# Antibody Fv variants against a DUF2947 family protein

The target is a DUF2947 family protein from Bacteroidota.

Target sequence: MNIVVDDKEIVPLNEFELGWRFEKTRCPNISESEKKKIQPVSKIESKRLNKVIDYYEQEYNLREKFTQTDWISANAESDEKIERFRNQLELTLEKWDEEIIITWHRNITLKTTKKIFIKYWTDFLYPSSDDVTLISEKTNWVMFYRHFEVANIWTKISDGNDRNNQKKNSYSR

Starting Fv, numbered sequentially along each chain: VH: EVQLVESGGGLVQPGGSLRLSCAASGLTSSRYYMSWVRQAPGKGLEWVSVFKNEWYRNNADSVKGRFTISRDNSKNTLYLQMNSLRAEDTAVYYCAREGTPPGKNVWGQGTTVTVSS VL: DIQMTQSPSSLSASVGDRVTITCRASQSVYGLVNWYQQKPGKAPKLLIYANKFLQSGVPSRFSGSGSGTDFTLTISSLQPEDFAIYYCQEFDFRDNTWTFGPGTKVDIK

Structure prediction before any mutation:
């Protein structure tokens, strides 16, 4: 299944329920060009997208077509730990598609890029409050963040045409 | 440091009502999952209800329609309104705040509800 | 709904023994299990979160493993303070439900 956001359903960031996370007081290093890549969707589009995403949130639907990392720490209590998780994301997701959808479920969903997410991950993922699903728009990878400050990444098993995926699966097994 | 203190337990007749309170001190509870978990005498742990906000909440099937969870953010207090009480609701009721380390997974001492037949 | 089972339901062991407790979920939905210890008259205490991560202040003799539907809690060398009831637990993030296993009682032999 392809998850394609209807561009007409994109709403301004200042109307988004979590838009305050990307204001200068919380995210001082974000540029206006970077904010333009954070594209919330309407409540109606969020509900539509979440019906599709629900399929990918069940492990038994992923196991035949995806391989998973172990659950890894996504702790943000220090700059060292923040950078550690950023580096793990960069390495794990290096070769995977860029356009992503991020959902806090229900009516709270946005479109952005892998690059923007990895750079600002602590502004997207709040400990203790957030259970978040990230999915690439081409459905080639899925990431779960749980409010316990842990994350899990699933990447699609290639049908033989993606050498990087085949190498990765061969090493993980 | 976060502490949770339950209150409002007691003896009640079948069909009666009670409201349990869970007062949180320290960090605000407004963004955390908070739960009621009960334990009947000699039995295991049974989840009752969970609340983070109106979007992220649920009740166990055994209490659905009878129990209502809510939170007053100004008082940093979680409530469990228990109506139409039955003998099988007799238990120690724990309040818990879910989180990950250190010190973020917190349980209260429990409050006892007895529904006499 | 997800059903959780635990095995054994009870066991007797001596101080110094290696103890393994298993937990099985009826479906592999989220693959995340927490482990709790409860002593008589006390609230449960979190030991292991997300299958394998040790909660702060928990001794390193406790460890967790597993994935899919099968999860284990291991106590490498049982101590006198470890005689308790152990529960596994899963959180359904879509339905916002907790599910506890029935518990495993660890007694002094």
């Amino acid at each position: 299944m392809n998850i394609v956001v209807d561009d007409k359903e994109i709403v301004p960031l200042n109307e988004f329920e979590l838009g305050w996370r990307f204001e200068k007081t919380r995210c001082p290093n974000i540029s206006e060009s970077e904010k333009k890549k954070i594209q919330p969707v309407s409540k109606i589009e969020s509900k539509r997208l979440n019906k599709v995403i629900d399929y990918y949130e069940q492990e038994y639907n992923l196991r035949e077509k995806f391989t998973q990392t172990d659950w890894i720490s996504a702790n943000a209590e220090s700059d060292e730990k923040i950078e550690r998780f950023r580096n793990q994301l960069e390495l794990t997701l290096e070769k995977w598609d860029e356009e992503i959808i991020i959902t806090w479920h229900r009516n709270i969903t946005l479109k952005t890029t892998k690059k923007i997410f990895i750079k600002y991950w602590t502004d997207f993922l709040y400990p203790s409050s957030d259970d978040v699903t990230l999915i690439s728009e081409k459905t080639n990878w899925v990431m779960f963040y749980r409010h316990f400050e842990v994350a899990n990444i699933w990447t699609k098993i290639s049908d033989g045409n993606d050498r990087n995926n085949q190498k990765k699966n061969s090493y993980s097994r | 440091e976060v502490q949770l203190v339950e209150s409002g337990g007691g003896l009640v007749q079948p069909g009666g009502s009670l409201r349990l309170s869970c007062a949180a001190s320290g960090l605000t509870s407004s963004r955390y999952y908070m739960s009621w978990v009960r334990q009947a005498p000699g039995k295991g742990l049974e989840w009752v209800s969970v609340f983070k906000n109106e979007w992220y909440r649920n009740n166990a099937d055994s209490v659905k329609g009878r129990f209502t969870i809510s939170r007053d953010n100004s008082k940093n207090t979680l409530y469990l309104q228990m109506n139409s009480l039955r003998a099988e609701d007799t238990a120690v009721y724990y309040c818990a705040r879910e989180g990950t380390p250190p010190g973020k997974n917190v349980w209260g001492q429990g409050t006892t509800v007895t529904v006499s037949s | 709904d997800i059903q959780m089972t635990q095995s054994p339901s009870s066991l007797s062991a001596s101080v110094g023994d290696r103890v393994t407790i298993t937990c099985r979920a009826s479906q592999s939905v989220y693959g995340l299990v927490n482990w709790y210890q409860q002593k008589p008259g006390k609230a449960p205490k979190l030991l292991i979160y997300a299958n394998k991560f040790l909660q702060s202040g928990v001794p390193s003799r406790f460890s967790g493993s597993g994935s899919g539907t099968d999860f284990t809690l291991t106590i490498s060398s049982l101590q006198p303070e470890d005689f308790a009831i152990y529960y596994c637990q899963e959180f359904d993030f879509r339905d916002n439900t907790w599910t506890f296993g029935p518990g495993t009682k660890v007694d002094i032999k």

Every structure and every effect on binding described here comes from computation rather than experiment.

## Light-chain CDR-L1 near target Glu59

Problem: In predicted binding, is the light-chain V29N variant an improvement or a regression over the starting design, our first baseline?

Solution: A regression. Light-chain Val29 grazes target Glu57, Gln58 and Glu59, while the more polar asparagine brushes only Glu59. Light-chain Tyr30 gains hydrogen bonds to target Glu57 and Glu59, but light-chain Ser28 loses its bond to target Arg63. These mixed changes leave the cause unclear. Valine stays.

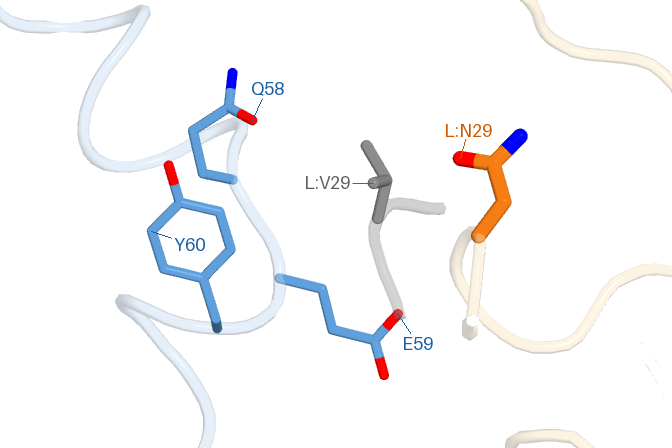
Light-chain V29N beside target Gln58, Glu59 and Tyr60, with the old side chain gray, the new one orange and target residues blue. Only one of the repeated predictions is pictured each time, with dashes for its possible hydrogen bonds; the description keeps to bonds found in a majority of the models.

Problem: Is light-chain S28Y predicted to render the binder less effective at binding the target?

Solution: Yes, much less effective. Light-chain Ser28 hydrogen-bonds to target Glu59 and Arg63, whereas tyrosine finds no lasting partner. Its long ring probably cannot place a hydroxyl where the small serine does. Serine stays.

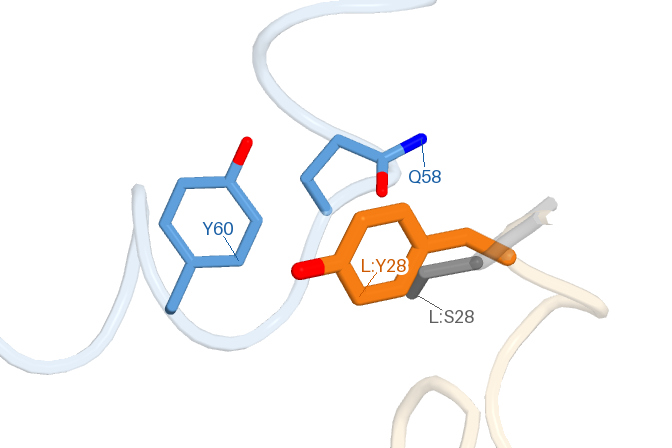
Light-chain S28Y near target Gln58 and Tyr60, with the old binder laid onto the new pose.

## Light-chain CDR-L3

Problem: Does light-chain F91Q hurt the binder's modelled binding?

Solution: Yes, it hurts badly. Light-chain Phe91 rests against target His147, but glutamine only skims His147 and Phe148. A flexible, polar amide is likely a poor partner for these rings, and new packing by light-chain Tyr30 does not compensate. Phenylalanine stays.

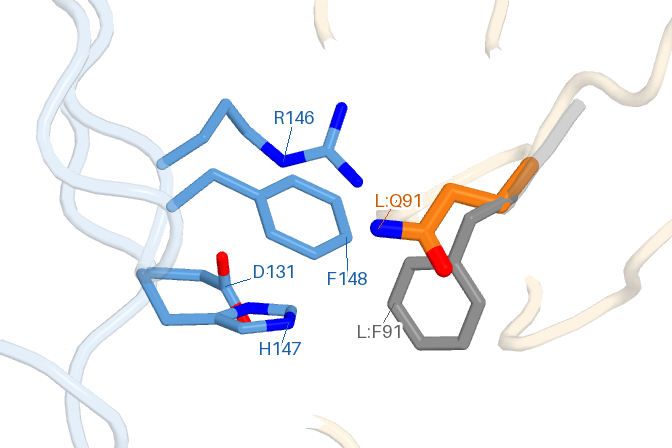
Light-chain F91Q with target Asp131, Arg146, His147 and Phe148.

Problem: For expected binding, is the light-chain R94N variant an improvement or a regression over the baseline?

Solution: An improvement. Both side chains lie only loosely against target Asp54, Glu57 and Arg106, so arginine has no salt bridge to give up. Elsewhere, heavy-chain Trp55 and Tyr56 trade contacts with target Arg106 for packing on His105. Light-chain Tyr49 reaches target Phe148, while light-chain Phe91 comes off target His147. Removing a long, unpaired positive side chain may let the interface settle differently. R94N joins the baseline.

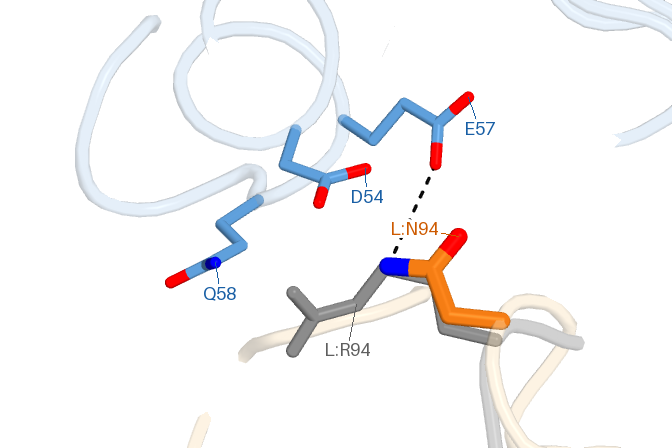
Light-chain R94N near target Asp54, Glu57 and Gln58.

Problem: Does light-chain F93Y make the binder less effective in the predictions?

Solution: Yes, far less effective. Light-chain Phe93 sits against target Asp131, Arg146 and Phe148. Tyrosine keeps the first two but loses Phe148, and light-chain Lys52 stops packing against target Asp70. The added hydroxyl may push the ring out of a close fit. Phenylalanine stays.

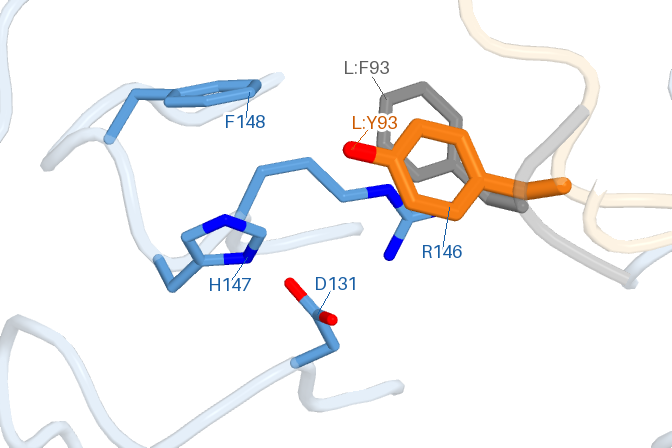
Light-chain F93Y among target Asp131, Arg146, His147 and Phe148, with the old binder laid onto the new pose.

Problem: Is light-chain F93L expected to hurt binding?

Solution: Yes, severely. With leucine in place of the ring that meets target Asp131, Arg146 and Phe148, the complex cannot be modelled reliably. Together with the tyrosine variant, this suggests that the site needs phenylalanine's particular flat shape, beyond being hydrophobic or aromatic. The baseline is unchanged.

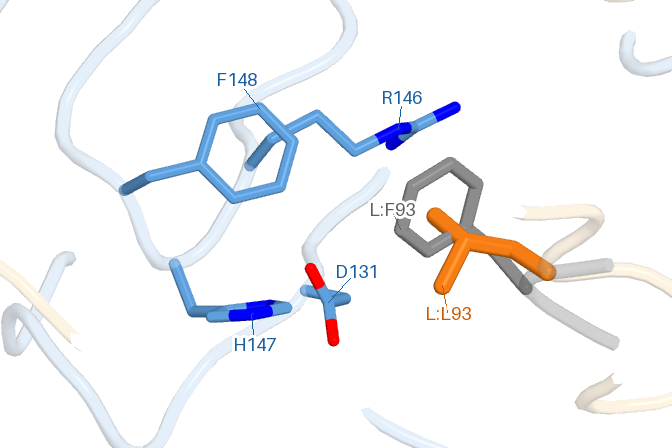
Light-chain F93L with target Asp131, Arg146, His147 and Phe148.

## The loops around target Trp71, His147 and Phe148

Problem: Is the light-chain G31Y variant a predicted improvement or regression?

Solution: A large regression. Light-chain Gly31 in CDR-L1 lightly touches target Glu59 and Trp71, and tyrosine only grazes Trp71. The hydrogen bond from light-chain Ser28 to target Arg63 disappears, as do the backbone bond from light-chain Val29 to target Glu59 and light-chain Tyr49's packing on target Phe148. The loop may depend on glycine's small size or backbone freedom, and glycine stays.

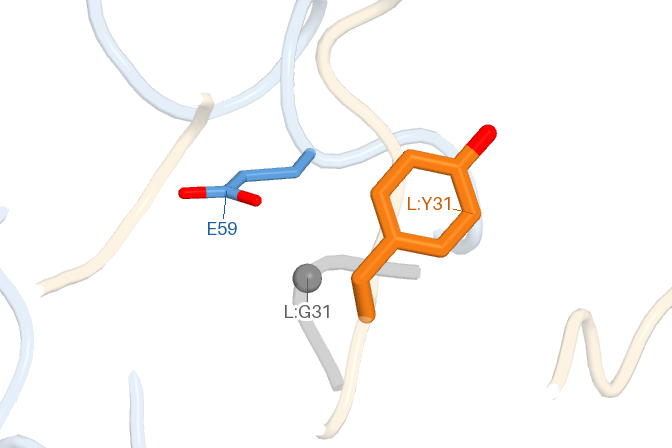
Light-chain G31Y next to target Glu59.

Problem: Does heavy-chain Y33Q leave the binder less effective at binding, as modelled?

Solution: Yes, much less effective. Heavy-chain Tyr33 in CDR-H1 hydrogen-bonds to target Asp131 and lays its ring against His147. Glutamine keeps neither interaction, probably because it is shorter and has no ring. Heavy-chain Lys52 gains a salt bridge to target Asp131, but it and heavy-chain Tyr56 lose their bonds to the target backbone. Tyrosine stays.

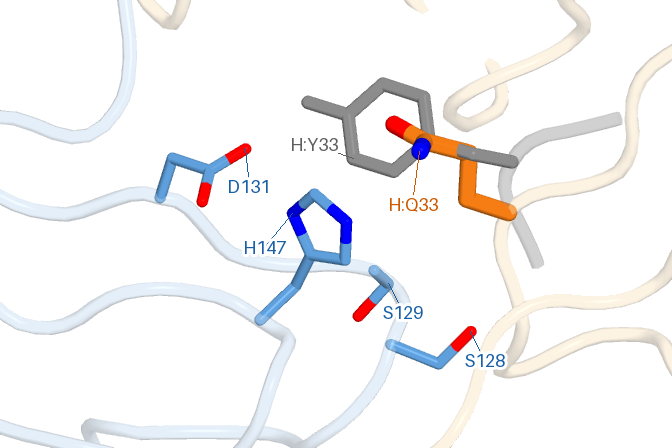
Heavy-chain Y33Q with target Ser128, Ser129, Asp131 and His147.

Problem: Does light-chain N34L hurt computed binding?

Solution: Yes, greatly. Light-chain Asn34, at the end of CDR-L1, lies against target Phe148. Leucine might seem a natural partner for that ring, yet the variant has no dependable placement on the target. Extra bulk or the loss of the amide could be responsible. Asparagine stays.

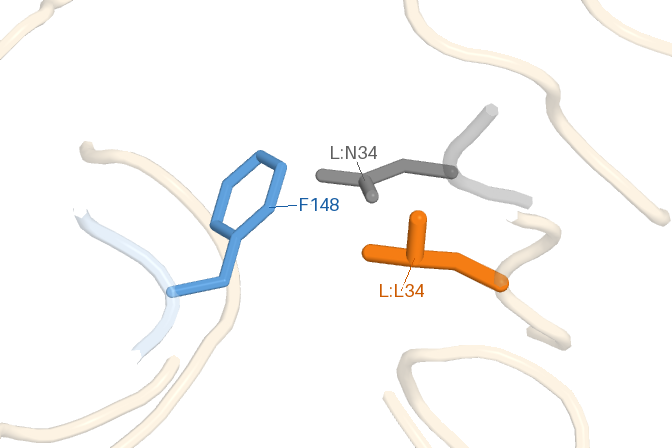
Light-chain N34L beside target Phe148.

Problem: In modelled binding, is the light-chain K52L variant an improvement or a regression?

Solution: A steep regression. Light-chain Lys52 in CDR-L2 forms a salt bridge with target Asp70 and a hydrogen bond to the backbone of Trp71. Leucine's side chain can make neither, which plausibly explains why no convincing complex emerges. Lysine stays.

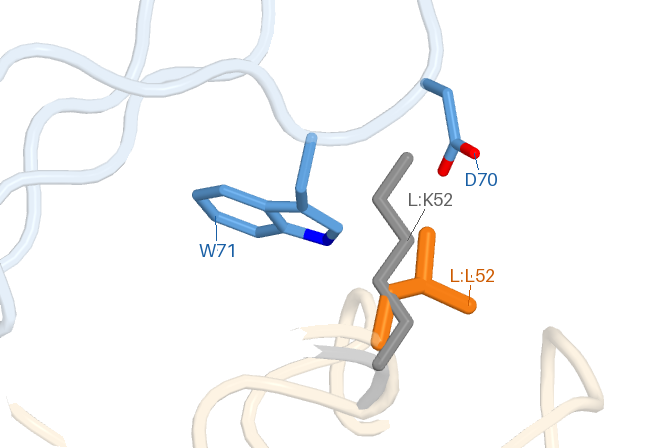
Light-chain K52L near target Asp70 and Trp71, with the variant laid onto the earlier design's pose.

Problem: Is light-chain L32P expected to render the binder less effective?

Solution: Yes, less effective. Light-chain Leu32 nestles against target Trp71, Arg146 and Phe148, and the shorter proline misses Arg146. Some new packing appears elsewhere, but light-chain Ser28 loses its hydrogen bonds to target Glu59, Tyr60 and Arg63. Proline's rigid backbone may reshape CDR-L1. Leucine stays.

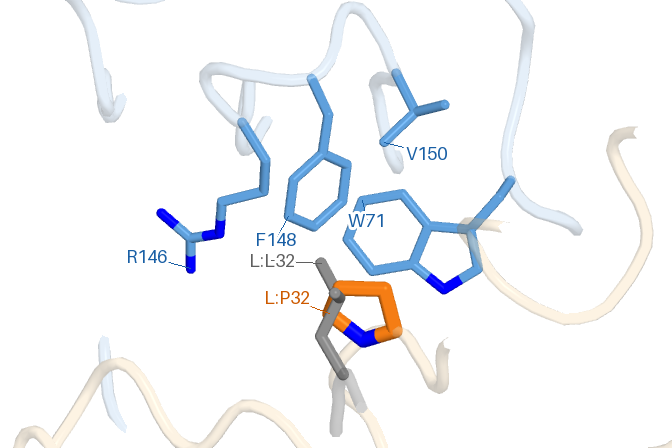
Light-chain L32P with target Trp71, Arg146, Phe148 and Val150.

## Heavy-chain CDR-H2 and CDR-H1

Problem: Does heavy-chain W55K hurt predicted binding?

Solution: Yes, it hurts a great deal. Heavy-chain Trp55 packs against target His105, Asn107 and Ile108, and its backbone hydrogen-bonds to His105. With lysine, the binder's position on the target becomes uncertain, so there are no trustworthy new contacts to explain the drop. Tryptophan stays.

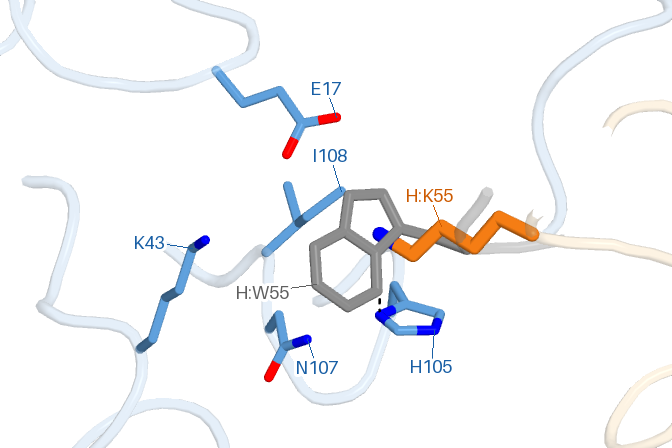
Heavy-chain W55K with target Glu17, Lys43, His105, Asn107 and Ile108.

Problem: Is the heavy-chain W55E variant a computed improvement or regression?

Solution: Neither; it performs about on par. Glutamate gives up tryptophan's contacts and sits near the like charge of target Glu17, but it hydrogen-bonds to target Asn107. The ring therefore seems dispensable when another interaction replaces it. Lysine may fare worse because target Lys43 and Arg106 are nearby, though the contacts do not establish this. The baseline keeps tryptophan.

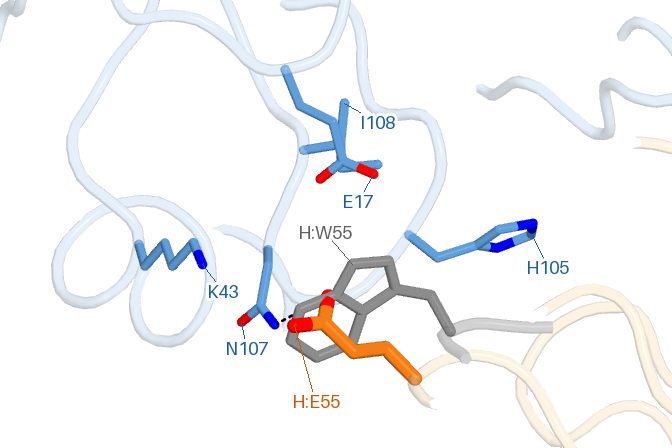
Heavy-chain W55E with target Glu17, Lys43, His105, Asn107 and Ile108.

Problem: Is heavy-chain Y33F modelled as less effective at binding the target?

Solution: Yes, far less effective. Phenylalanine packs against target Asp131 and His147 but lacks the hydroxyl that bonds to Asp131. Elsewhere, hydrogen bonds are both gained and lost, including a new one from heavy-chain Glu98 to target His147. Since glutamine also loses the Asp131 bond and fares badly, a hydroxyl held at tyrosine's reach appears to matter. Tyrosine stays.

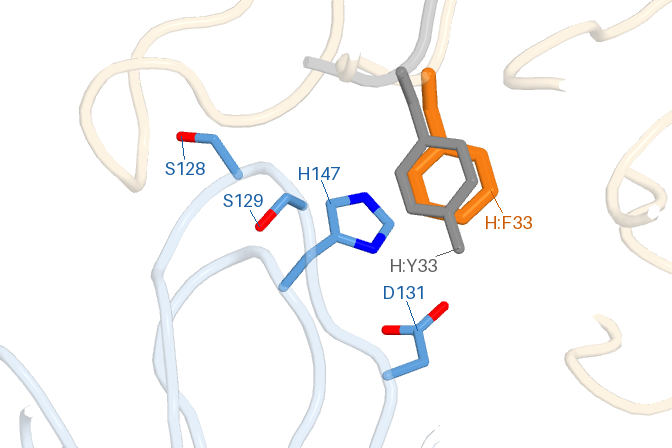
Heavy-chain Y33F with target Ser128, Ser129, Asp131 and His147.

## CDR-L2, CDR-L1 and CDR-H2

Problem: Does light-chain A50S hurt expected binding?

Solution: Yes, sharply. The methyl group of light-chain Ala50 in CDR-L2 meets target Val150, on a strand. Serine adds only a hydroxyl, yet no reliable bound arrangement is found. A polar group is probably costly in such a snug, nonpolar contact. Alanine stays.

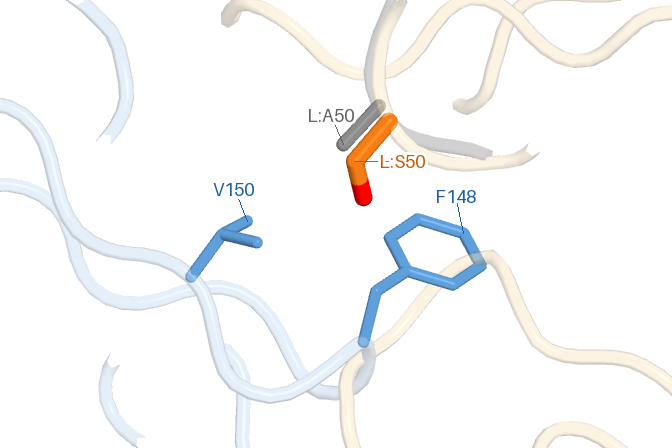
Light-chain A50S near target Phe148 and Val150, with the variant laid onto the earlier design's pose.

Problem: In predicted binding, is the light-chain Y30L variant an improvement or a regression over the baseline?

Solution: An improvement. Light-chain Tyr30 in CDR-L1 only skirts target Glu57, Glu59, Trp71 and Arg146. Leucine packs against target Glu59, Phe144 and Trp154, and its backbone hydrogen-bonds to Glu59. The compact, branched side chain seems to fit this aromatic patch better.

Light-chain Asn94 also gains a bond to the backbone of target Glu57, and heavy-chain Tyr33 adds packing on target Asp131. Light-chain Ser28 and Val29 lose bonds to target Tyr60, Arg63 and Glu59, so those particular bonds appear replaceable. Y30L joins R94N in the baseline.

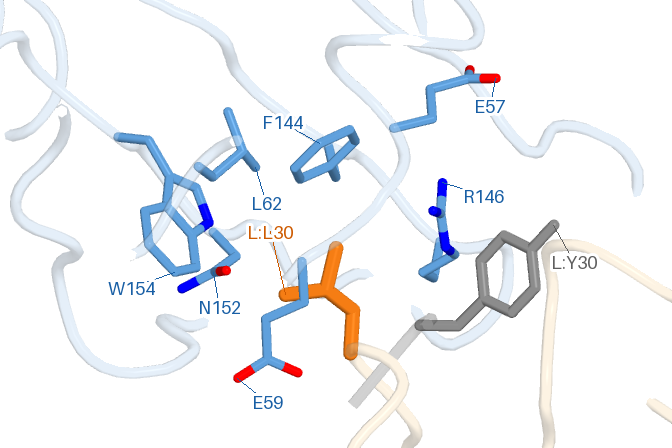
Light-chain Y30L among target Glu57, Glu59, Leu62, Phe144, Arg146, Asn152 and Trp154.

Problem: Is heavy-chain N53T predicted to render the binder less effective?

Solution: No; it is about equally effective. Neither asparagine nor threonine at this CDR-H2 position keeps a contact with the target, which likely explains the indifference. Asparagine stays.

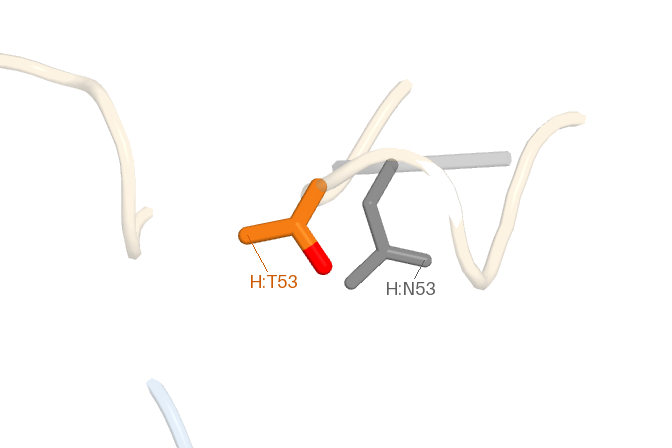
Heavy-chain N53T, with no target residue close enough to be drawn.

## The interface as a whole

The best design carries light-chain Y30L+R94N. It is predicted to bind far better than the starting design, and its interface is modelled with confidence.

Final sequence: VH: EVQLVESGGGLVQPGGSLRLSCAASGLTSSRYYMSWVRQAPGKGLEWVSVFKNEWYRNNADSVKGRFTISRDNSKNTLYLQMNSLRAEDTAVYYCAREGTPPGKNVWGQGTTVTVSS VL: DIQMTQSPSSLSASVGDRVTITCRASQSVLGLVNWYQQKPGKAPKLLIYANKFLQSGVPSRFSGSGSGTDFTLTISSLQPEDFAIYYCQEFDFNDNTWTFGPGTKVDIK

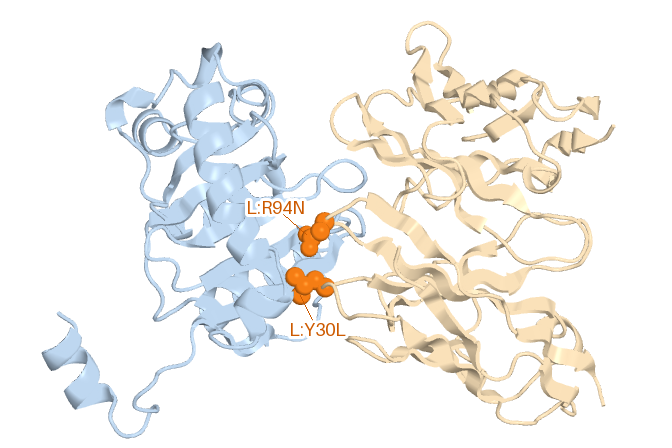
The whole final complex, with the target pale blue, the binder pale orange and the side chains that differ from the start as orange spheres.

The predictions favor close-fitting rings around target Asp131, Arg146, His147 and Phe148. That means phenylalanine at light-chain positions 91 and 93, and tyrosine at heavy-chain position 33, where the hydroxyl reaches target Asp131. They also favor nonpolar side chains of the appropriate size: light-chain Leu30 against target Phe144 and Trp154, light-chain Leu32 against target Trp71, Arg146 and Phe148, and light-chain Ala50 against target Val150.

Among the polar contacts, they favor positively charged light-chain Lys52 at target Asp70, small light-chain Ser28 at target Glu59, and neutral light-chain Asn94 by the backbone of target Glu57. Light-chain Val29, Gly31 and Asn34 are each preferred to the one alternative tried. Heavy-chain position 53 tolerates threonine, and heavy-chain position 55 tolerates glutamate but not lysine.

The predictions argue against bulky rings at light-chain positions 28 and 31, proline at 32, and an added hydroxyl at 50 or 93. They equally disfavor removing the hydroxyl of heavy-chain Tyr33 or the charge of light-chain Lys52. What they reward is refitting side chains that hover near the target without engaging it, as at light-chain positions 30 and 94, while preserving those that already fit closely.